# Designing a nanobody against a Longimonas thioesterase

A proline, its rigid ring set in a loop just past a helix, marks the site on our target, a thioesterase from Longimonas. The binder is a nanobody, a single antibody domain with three binding loops, CDR1 to CDR3. Nothing here comes from a binding experiment: structures and effects alike are predictions.

Target sequence: MPRTRIAIPDDAAVMHTATLPVRWGDMDAFRHVNNTKFFRYFEQTRVEWLRTLPGASMEGEVGPVVAHTACAFKQPLRHPATVRVELLSGVPGRSSIETYYRITTEAAPDTVVARGSASIVWIDFATGRPVALPDAMREALPA

Starting nanobody: EVQLVESGGGLVQAGGSLRLSCVASGIDISKSVMAWYRQPPGNERDWVATIVKKYTNLADSVKGRFTVSRDNAKNTLYLQMNSLEPEDTATYYCWDTRKNIWGQGTLVTVSS

The two are predicted to dock like this:
């Protein structure tokens, strides 16, 4: 049996949960949400999360970039639905945060529709170099 | 046995003030990342405020009107709400993000 490509660490903590409507236009001709739209659900959840963090997004000169992202699709998703996206994270690196995503629906909260991951690196936009996470942000992340 | 218990909600006229409390038992919140969320009637839960150690952050919709604070000796999280508007009507929840524990909520109704 092939192993799943995305395993959420047991010690990862839920950092944010977003509730997002599935739009009719998210579906493709086969009447399921196109797999590319799941990355949009991850991004929306991540942006909402980052806005809650002390010290995040306060400076326009430094900020997060996604270095890697992936999704494992478990169940088809169709309109109408409301997705519930949990964002989880573990202990951060000096300049990086590993994020994980678990998608369910309001109608079936115990059934995983998709899992995802994204590696986030804080960079100085002028130099392109990684920078340390702000102290306030690091304190809001798992230790 | 581990609980967060919110209190201080009620009916208030627009322009008024309320102070919400979230008392923790069975866990120590002094170094945790604590948050306030609210759920307006018929709507999804929205972020209001975050506090960790000395750092705080507030949603744009409440900046200048709400303040989040914590009394570590009392193991209690506070949300001071001033200049309340009808749009602030919601059930308010506290959340210990580290333990993934939510309180039961306290209802705030702001009448015009």
């Amino acid at each position: 049996m092939p192993r799943t490509r995305i395993a959420i660490p047991d010690d990862a903590a839920v950092m944010h949960t977003a509730t997002l409507p599935v739009r009719w236009g998210d579906m493709d001709a086969f009447r399921h949400v196109n797999n590319t739209k799941f990355f949009r659900y991850f991004e929306q959840t991540r942006v909402e999360w980052l806005r809650t963090l002390p010290g995040a997004s306060m400076e326009g000169e430094v900020g997060p970039v996604v270095a890697h992202t992936a999704c494992a699709f478990k169940q088809p998703l169709r309109h109408p639905a409301t997705v519930r996206v949990e964002l989880l994270s573990g202990v951060p690196g000096r300049s990086s945060i590993e994020t994980y995503y678990r998608i369910t629906t309001e109608a079936a909260p115990d059934t995983v529709v998709a899992r995802g991951s994204a590696s986030i690196v804080w960079i100085d936009f002028a130099t392109g170099r990684p920078v340390a996470l702000p102290d306030a942000m690091r304190e809001a992340l798992p230790a | 046995e581990v609980q967060l218990v919110e209190s201080g909600g009620g009916l208030v006229q627009a322009g008024g003030s309320l102070r919400l409390s979230c008392v923790a038992s069975g866990i120590d919140i002094s170094k945790s990342v604590m948050a306030w969320y609210r759920q307006p009637p018929g709507n999804e839960r929205d972020w209001v405020a975050t506090i960790v150690k000395k750092y705080t952050n507030l949603a744009d919709s409440v900046k200048g009107r709400f303040t989040v604070s914590r009394d570590n000796a009392k193991n209690t999280l506070y949300l001071q709400m001033n200049s309340l508007e009808p749009e602030d009507t919601a059930t308010y929840y506290c959340w210990d993000t580290r333990k993934n524990i939510w309180g039961q909520g306290t209802l705030v109704t702001v009448s015009s």

Residues are numbered sequentially along each chain, without an antibody scheme, and the proline is target P54. Every replacement is in the nanobody, and each mutant is compared with the parent sequence, the best design up to that point.

## 1. N57S and R98K

Q: In CDR2, N57 hydrogen-bonds to the backbone of target R51, T52 and L53. In CDR3, R98 does likewise with target E139 and L141. What do N57S and R98K do?

A: The predicted effect is neutral, and the parent sequence stays. S57 keeps the bond to target T52, while K98 only grazes the surface. The lost hydrogen bonds do not explain such an even result.

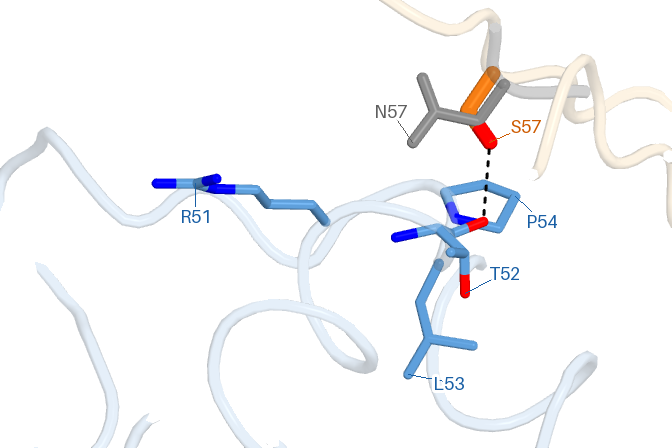
N57S beside target R51 to P54, with the old side chain gray, the new one orange and the target's residues blue. Throughout, dashed lines are the polar contacts of just the one model drawn; the text goes by what most predictions agree on, which may be fewer bonds.

## 2. N57Y and R98Y

Q: What if those same backbone-binding residues both become aromatic, through N57Y and R98Y?

A: This mutant is expected to be a much weaker binder and is dropped. It has no reliable modelled position on the target, so neither tyrosine can be singled out.

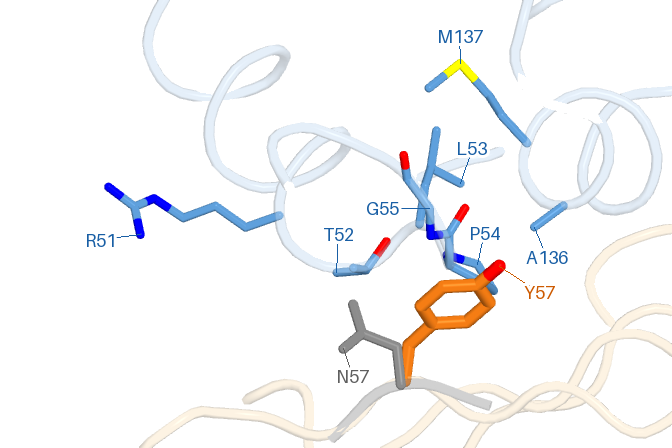
N57Y laid onto the parent's pose, near target R51 to G55.

## 3. S30D and R98W

Q: S30, in CDR1, has no steady target contact, whereas R98 bonds to the backbone of target E139 and L141. How do S30D and R98W fare?

A: The pair is predicted to improve binding and is carried forward. W98 lies against target M15, A140, L141 and P142, a nonpolar patch suited to a broad ring. D30 makes no steady contact, so tryptophan is the likelier contributor, though it is not tested alone.

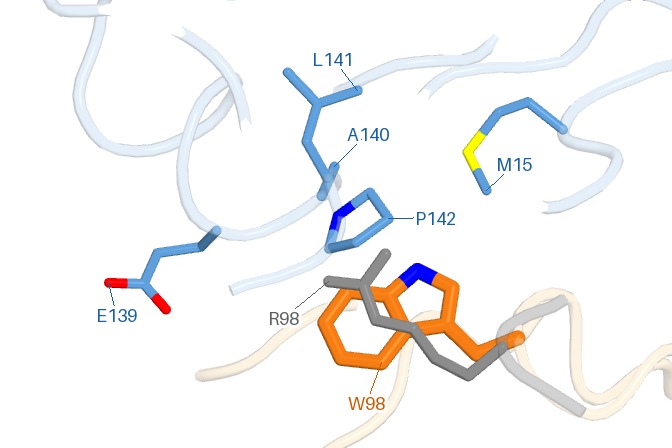
R98W beside target M15 and E139 to P142.

## 4. S32T and N100Q

Q: Neither S32 in CDR1 nor N100 in CDR3 steadily touches the target in this parent sequence. What comes of adding a carbon to each with S32T and N100Q?

A: The predicted effect is positive, and both replacements are kept. Q100 rests on target V14 and bonds to its backbone, plausibly through its longer reach. T32 has no steady contact, but nanobody D46 gains a salt bridge to target R51, which may also help.

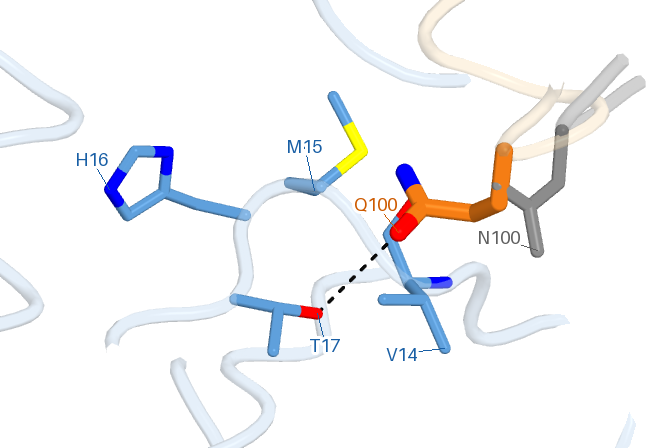
N100Q beside target V14 to T17.

## 5. W98R and Q100G

Q: W98 covers target M15, L141 and P142, and Q100 holds target V14. What follows from W98R and Q100G?

A: They are predicted to impair binding greatly and are discarded. R98 touches target M15 and bonds to the backbone of A140 and L141, but G100 loses contact, and the salt bridge to target R51 disappears. Reduced nonpolar coverage and glycine's flexibility may both contribute.

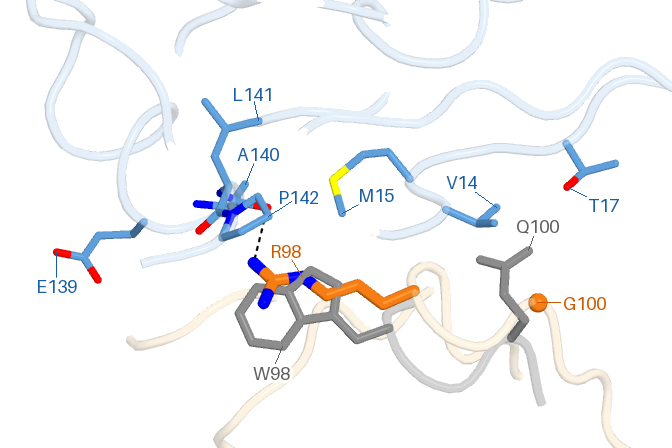
W98R and Q100G near target V14, M15 and E139 to P142.

## 6. N57Y and T97N

Q: N57 bonds to the target backbone from R51 to L53, and T97 in CDR3 leans on target M15. How does the design respond to N57Y and T97N?

A: The predicted effect is strongly negative, so the parent sequence stands. No dependable pose emerges. Both mutants containing N57Y behave this way, suggesting that a ring fits poorly where the small amide sits.

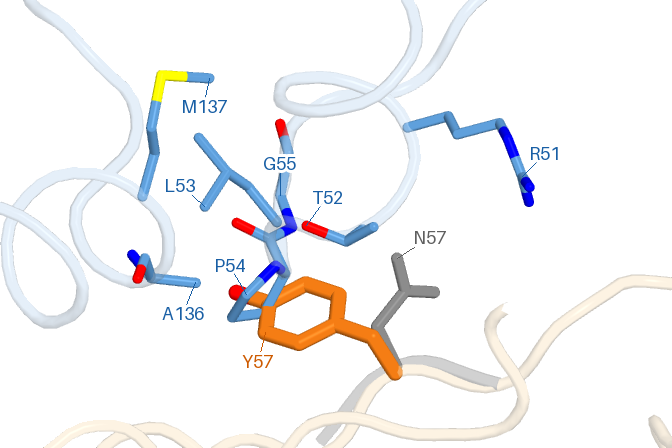
N57Y overlaid on the parent's pose, with target R51 to G55, A136 and M137.

## 7. Y55K and T56S

Q: In CDR2, Y55 spans target P54, D135, A136 and E139, while T56 just brushes P54. What happens with Y55K and T56S?

A: A far weaker binder is expected, and neither replacement is kept. K55 retains only target P54, and S56 stays marginal. Lysine might seem suited to the nearby acids, but a ring probably bridges the target's loop and helix better.

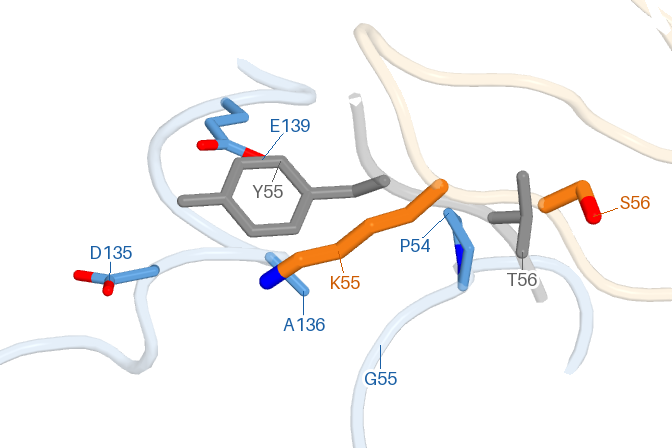
Y55K and T56S near target P54, D135, A136 and E139.

## 8. V52Y and K53Y

Q: Also in CDR2, V52 nestles against target P54, E139 and A140, and K53 forms a salt bridge with E139. What do V52Y and K53Y bring?

A: They are predicted to impair binding severely and are set aside. The mutant cannot be placed with confidence. Crowding at position 52 and loss of the lysine's charge are possible causes.

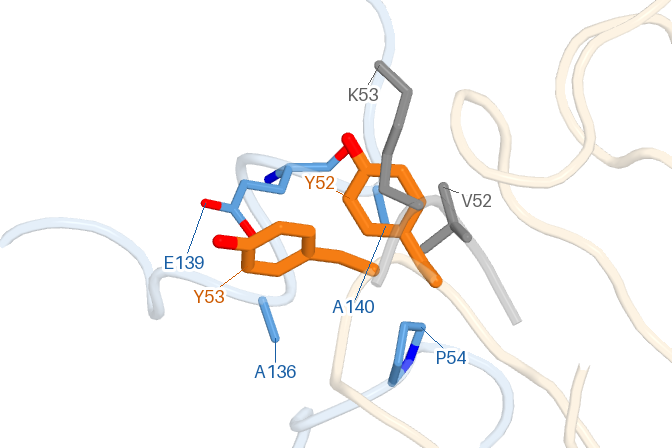
V52Y and K53Y beside target P54, A136, E139 and A140.

## 9. W98R and Q100N

Q: W98 sits on target M15, L141 and P142, and Q100 on V14. What if W98R and Q100N restore the starting residues, leaving D30 and T32 in place?

A: The predicted effect is negative, and the parent sequence remains. R98 again bonds to the target backbone, N100 loses steady contact, and nanobody E44 nears the like-charged target E106. This suggests that the CDR3 replacements, taken together, contribute to the earlier gains.

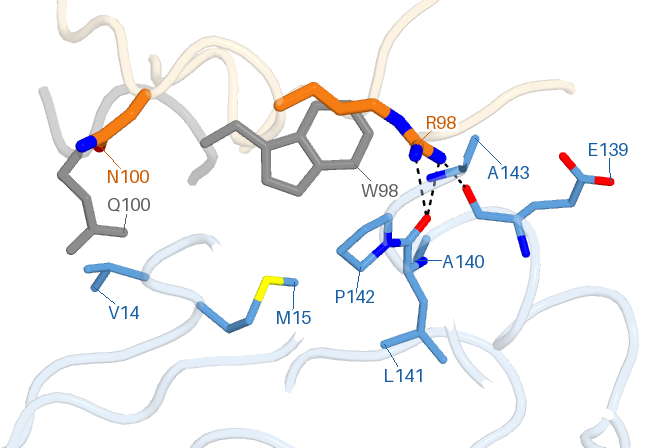
W98R and Q100N near target V14, M15 and E139 to A143.

## 10. T50A and T56D

Q: T50, in CDR2, hydrogen-bonds to the backbone of target T52, and T56 skims target P54. Where do T50A and T56D lead?

A: The mutant is expected to be a weaker binder and is not kept. A50 touches target P54, and D56 makes a backbone-to-backbone bond with target G55. These apparently fail to offset the missing hydroxyl and lost contacts with target R51 and M15.

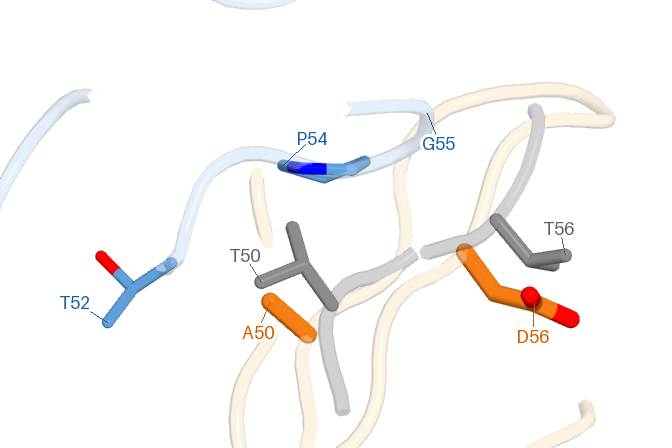
T50A and T56D beside target T52, P54 and G55.

## 11. Y55N and T97N

Q: Y55 links target P54 to the helix around A136, and T97 meets target M15. How do two small amides, Y55N and T97N, compare?

A: A large negative effect is predicted, and the pair is dropped. With no trustworthy pose, we can only infer that asparagine covers one or both surfaces poorly.

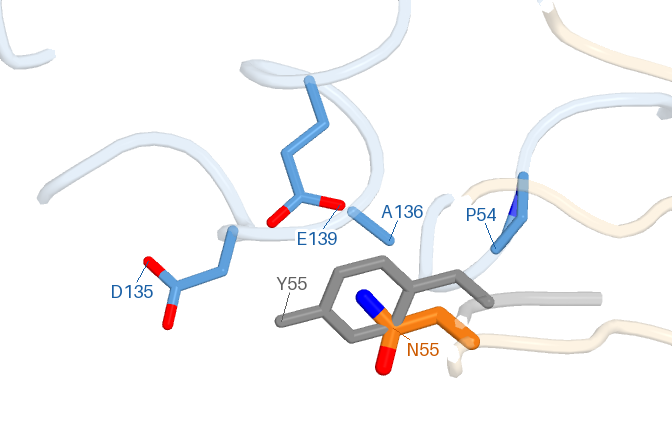
Y55N beside target P54, D135, A136 and E139.

## 12. V52A and Y55F

Q: V52 touches target P54, E139 and A140, and Y55 touches target P54, D135, A136 and E139. What does trimming them with V52A and Y55F do?

A: It is predicted to impair binding sharply, so the parent sequence holds. A52 keeps only target E139, F55 trades target D135 for L53, and nanobody T50 and N57 each lose hydrogen bonding to the target backbone. CDR2 seems to settle differently, and either replacement could be responsible.

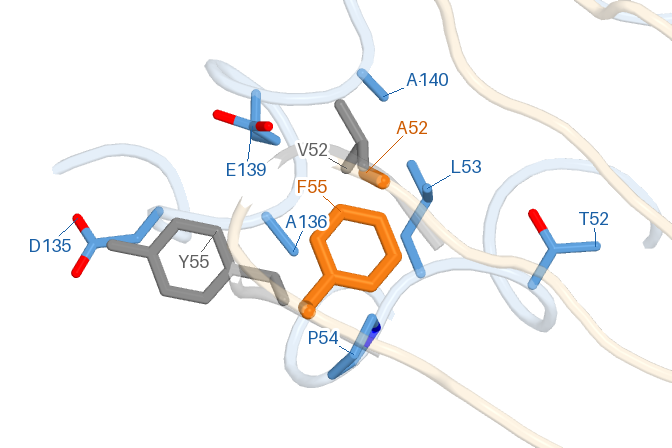
Y55F and V52A near target L53, P54, D135, A136, E139 and A140.

## 13. T50N and T56M

Q: T50 bonds to the backbone of target T52, while T56 hardly reaches target P54. What is the effect of T50N and T56M?

A: The predicted effect is very negative, and neither is retained. The pose is uncertain. Together with mutant 10, this hints that threonine's shape and hydroxyl suit position 50, although position 56 changes both times.

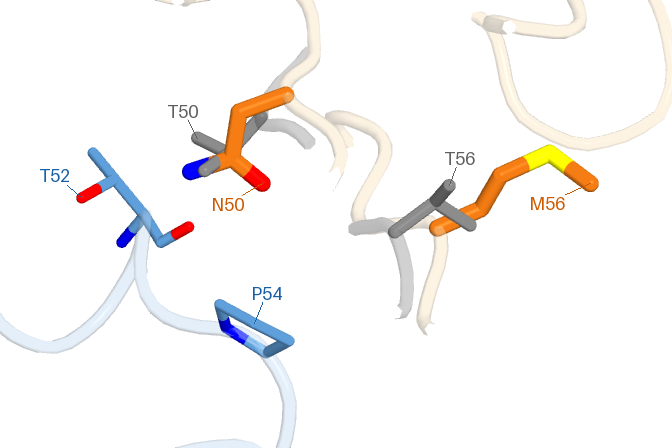
T50N and T56M laid onto the parent's pose, near target T52 and P54.

## 14. T97M and W98Y

Q: T97 and W98 share target M15, and W98 also covers target L141 and P142. How do T97M and W98Y fare?

A: This mutant is expected to be a stronger binder and becomes the parent sequence. M97 reaches target L53 as well as M15. Y98 lies on target M15 and A140 and bonds to the backbone of A140 and L141, while Q100 shifts its bond to the backbone of target M15. Longer nonpolar reach and a hydrogen-bonding ring may both help.

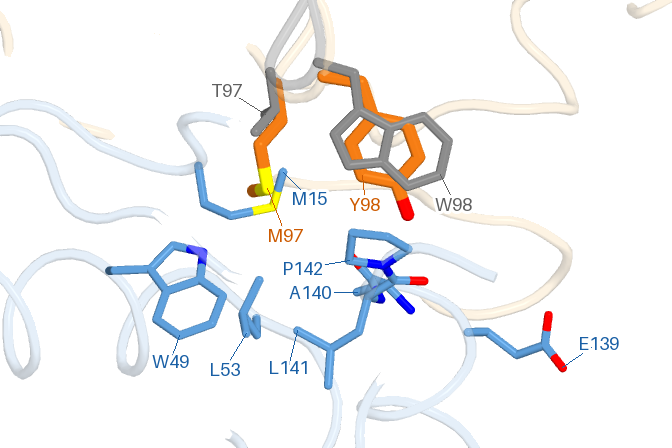
W98Y and T97M among target M15, W49, L53 and E139 to P142.

## 15. V52E and M97K

Q: V52 rests against target P54, E139 and A140, and M97 against target M15 and L53. What happens when V52E and M97K introduce charges?

A: They are predicted to impair binding heavily and are rejected. No clear pose is found. Glutamate may repel target E139, and lysine would probably bury its charge among nonpolar groups.

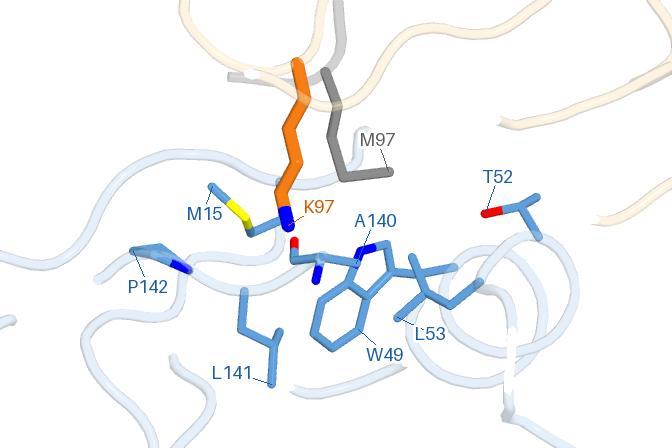
M97K overlaid on the parent's pose, near target M15, W49 and L53.

## 16. M97D and Y98Q

Q: M97 contacts target M15 and L53, and Y98 engages target M15, A140 and L141. What results from M97D and Y98Q?

A: A much weaker binder is expected, leaving the parent sequence unchanged. Its placement is unresolved, but polar side chains likely gain too little on this oily patch to repay shedding their water.

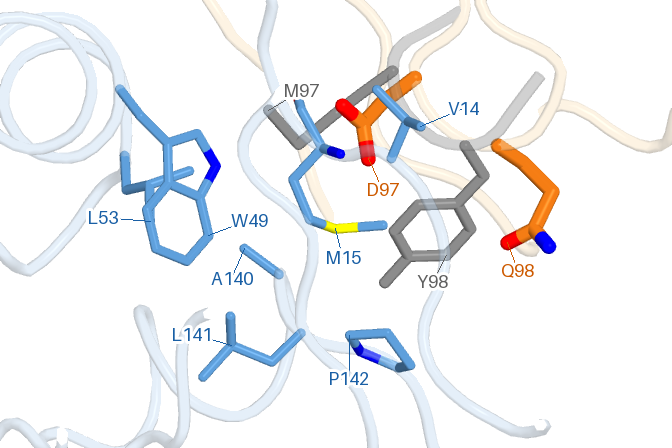
M97D and Y98Q laid onto the parent's pose, near target M15, L53, A140 and L141.

## 17. K53V and Y55F

Q: K53 lies along target E139, and Y55 against target P54, A136 and E139. What if K53V and Y55F remove their polar tips?

A: The predicted effect is strongly negative, and the pair is left out. No reliable pose is available to explain it. Both mutants containing Y55F do poorly, so the hydroxyl may matter, but neither isolates it.

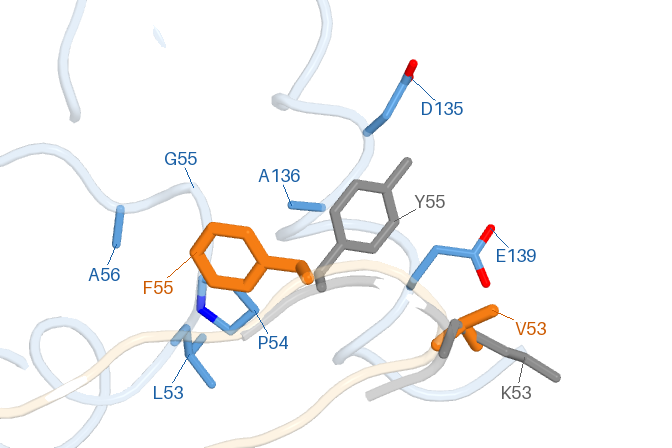
Y55F and K53V overlaid on the parent's pose, near target P54, A136 and E139.

## What this target wants

The best design is mutant 14, carrying S30D, S32T, T97M, R98Y and N100Q. It has a confidently modelled interface and is expected to be a much stronger binder than the starting nanobody.

Final sequence: EVQLVESGGGLVQAGGSLRLSCVASGIDIDKTVMAWYRQPPGNERDWVATIVKKYTNLADSVKGRFTVSRDNAKNTLYLQMNSLEPEDTATYYCWDMYKQIWGQGTLVTVSS

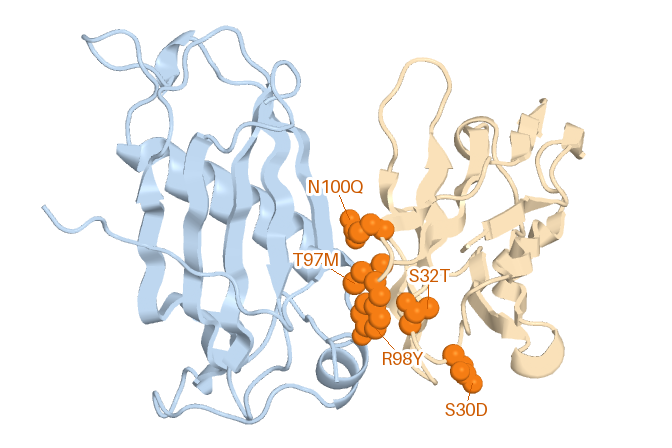
The final complex, with the target pale blue, the nanobody pale orange and side chains that differ from the start as orange spheres.

In CDR3, the predictions favor covering the nonpolar patch around target M15. That means methionine at 97, an aromatic ring at 98, and glutamine at 100 to reach the target strand at V14 and M15. The CDR1 replacements have no evident contact role.

In CDR2, they favor the starting residues: small polar T50 and N57 for the target backbone from R51 to L53, compact V52 and aromatic Y55 between target P54 and the nearby helix, and K53 alongside target E139.

They disfavor tyrosine at 52 or 57, charge at 52 or 97, asparagine at 97, shorter side chains at 100, and every tested replacement of T50 or Y55. Because all replacements come in pairs, each of these single-position preferences remains an inference.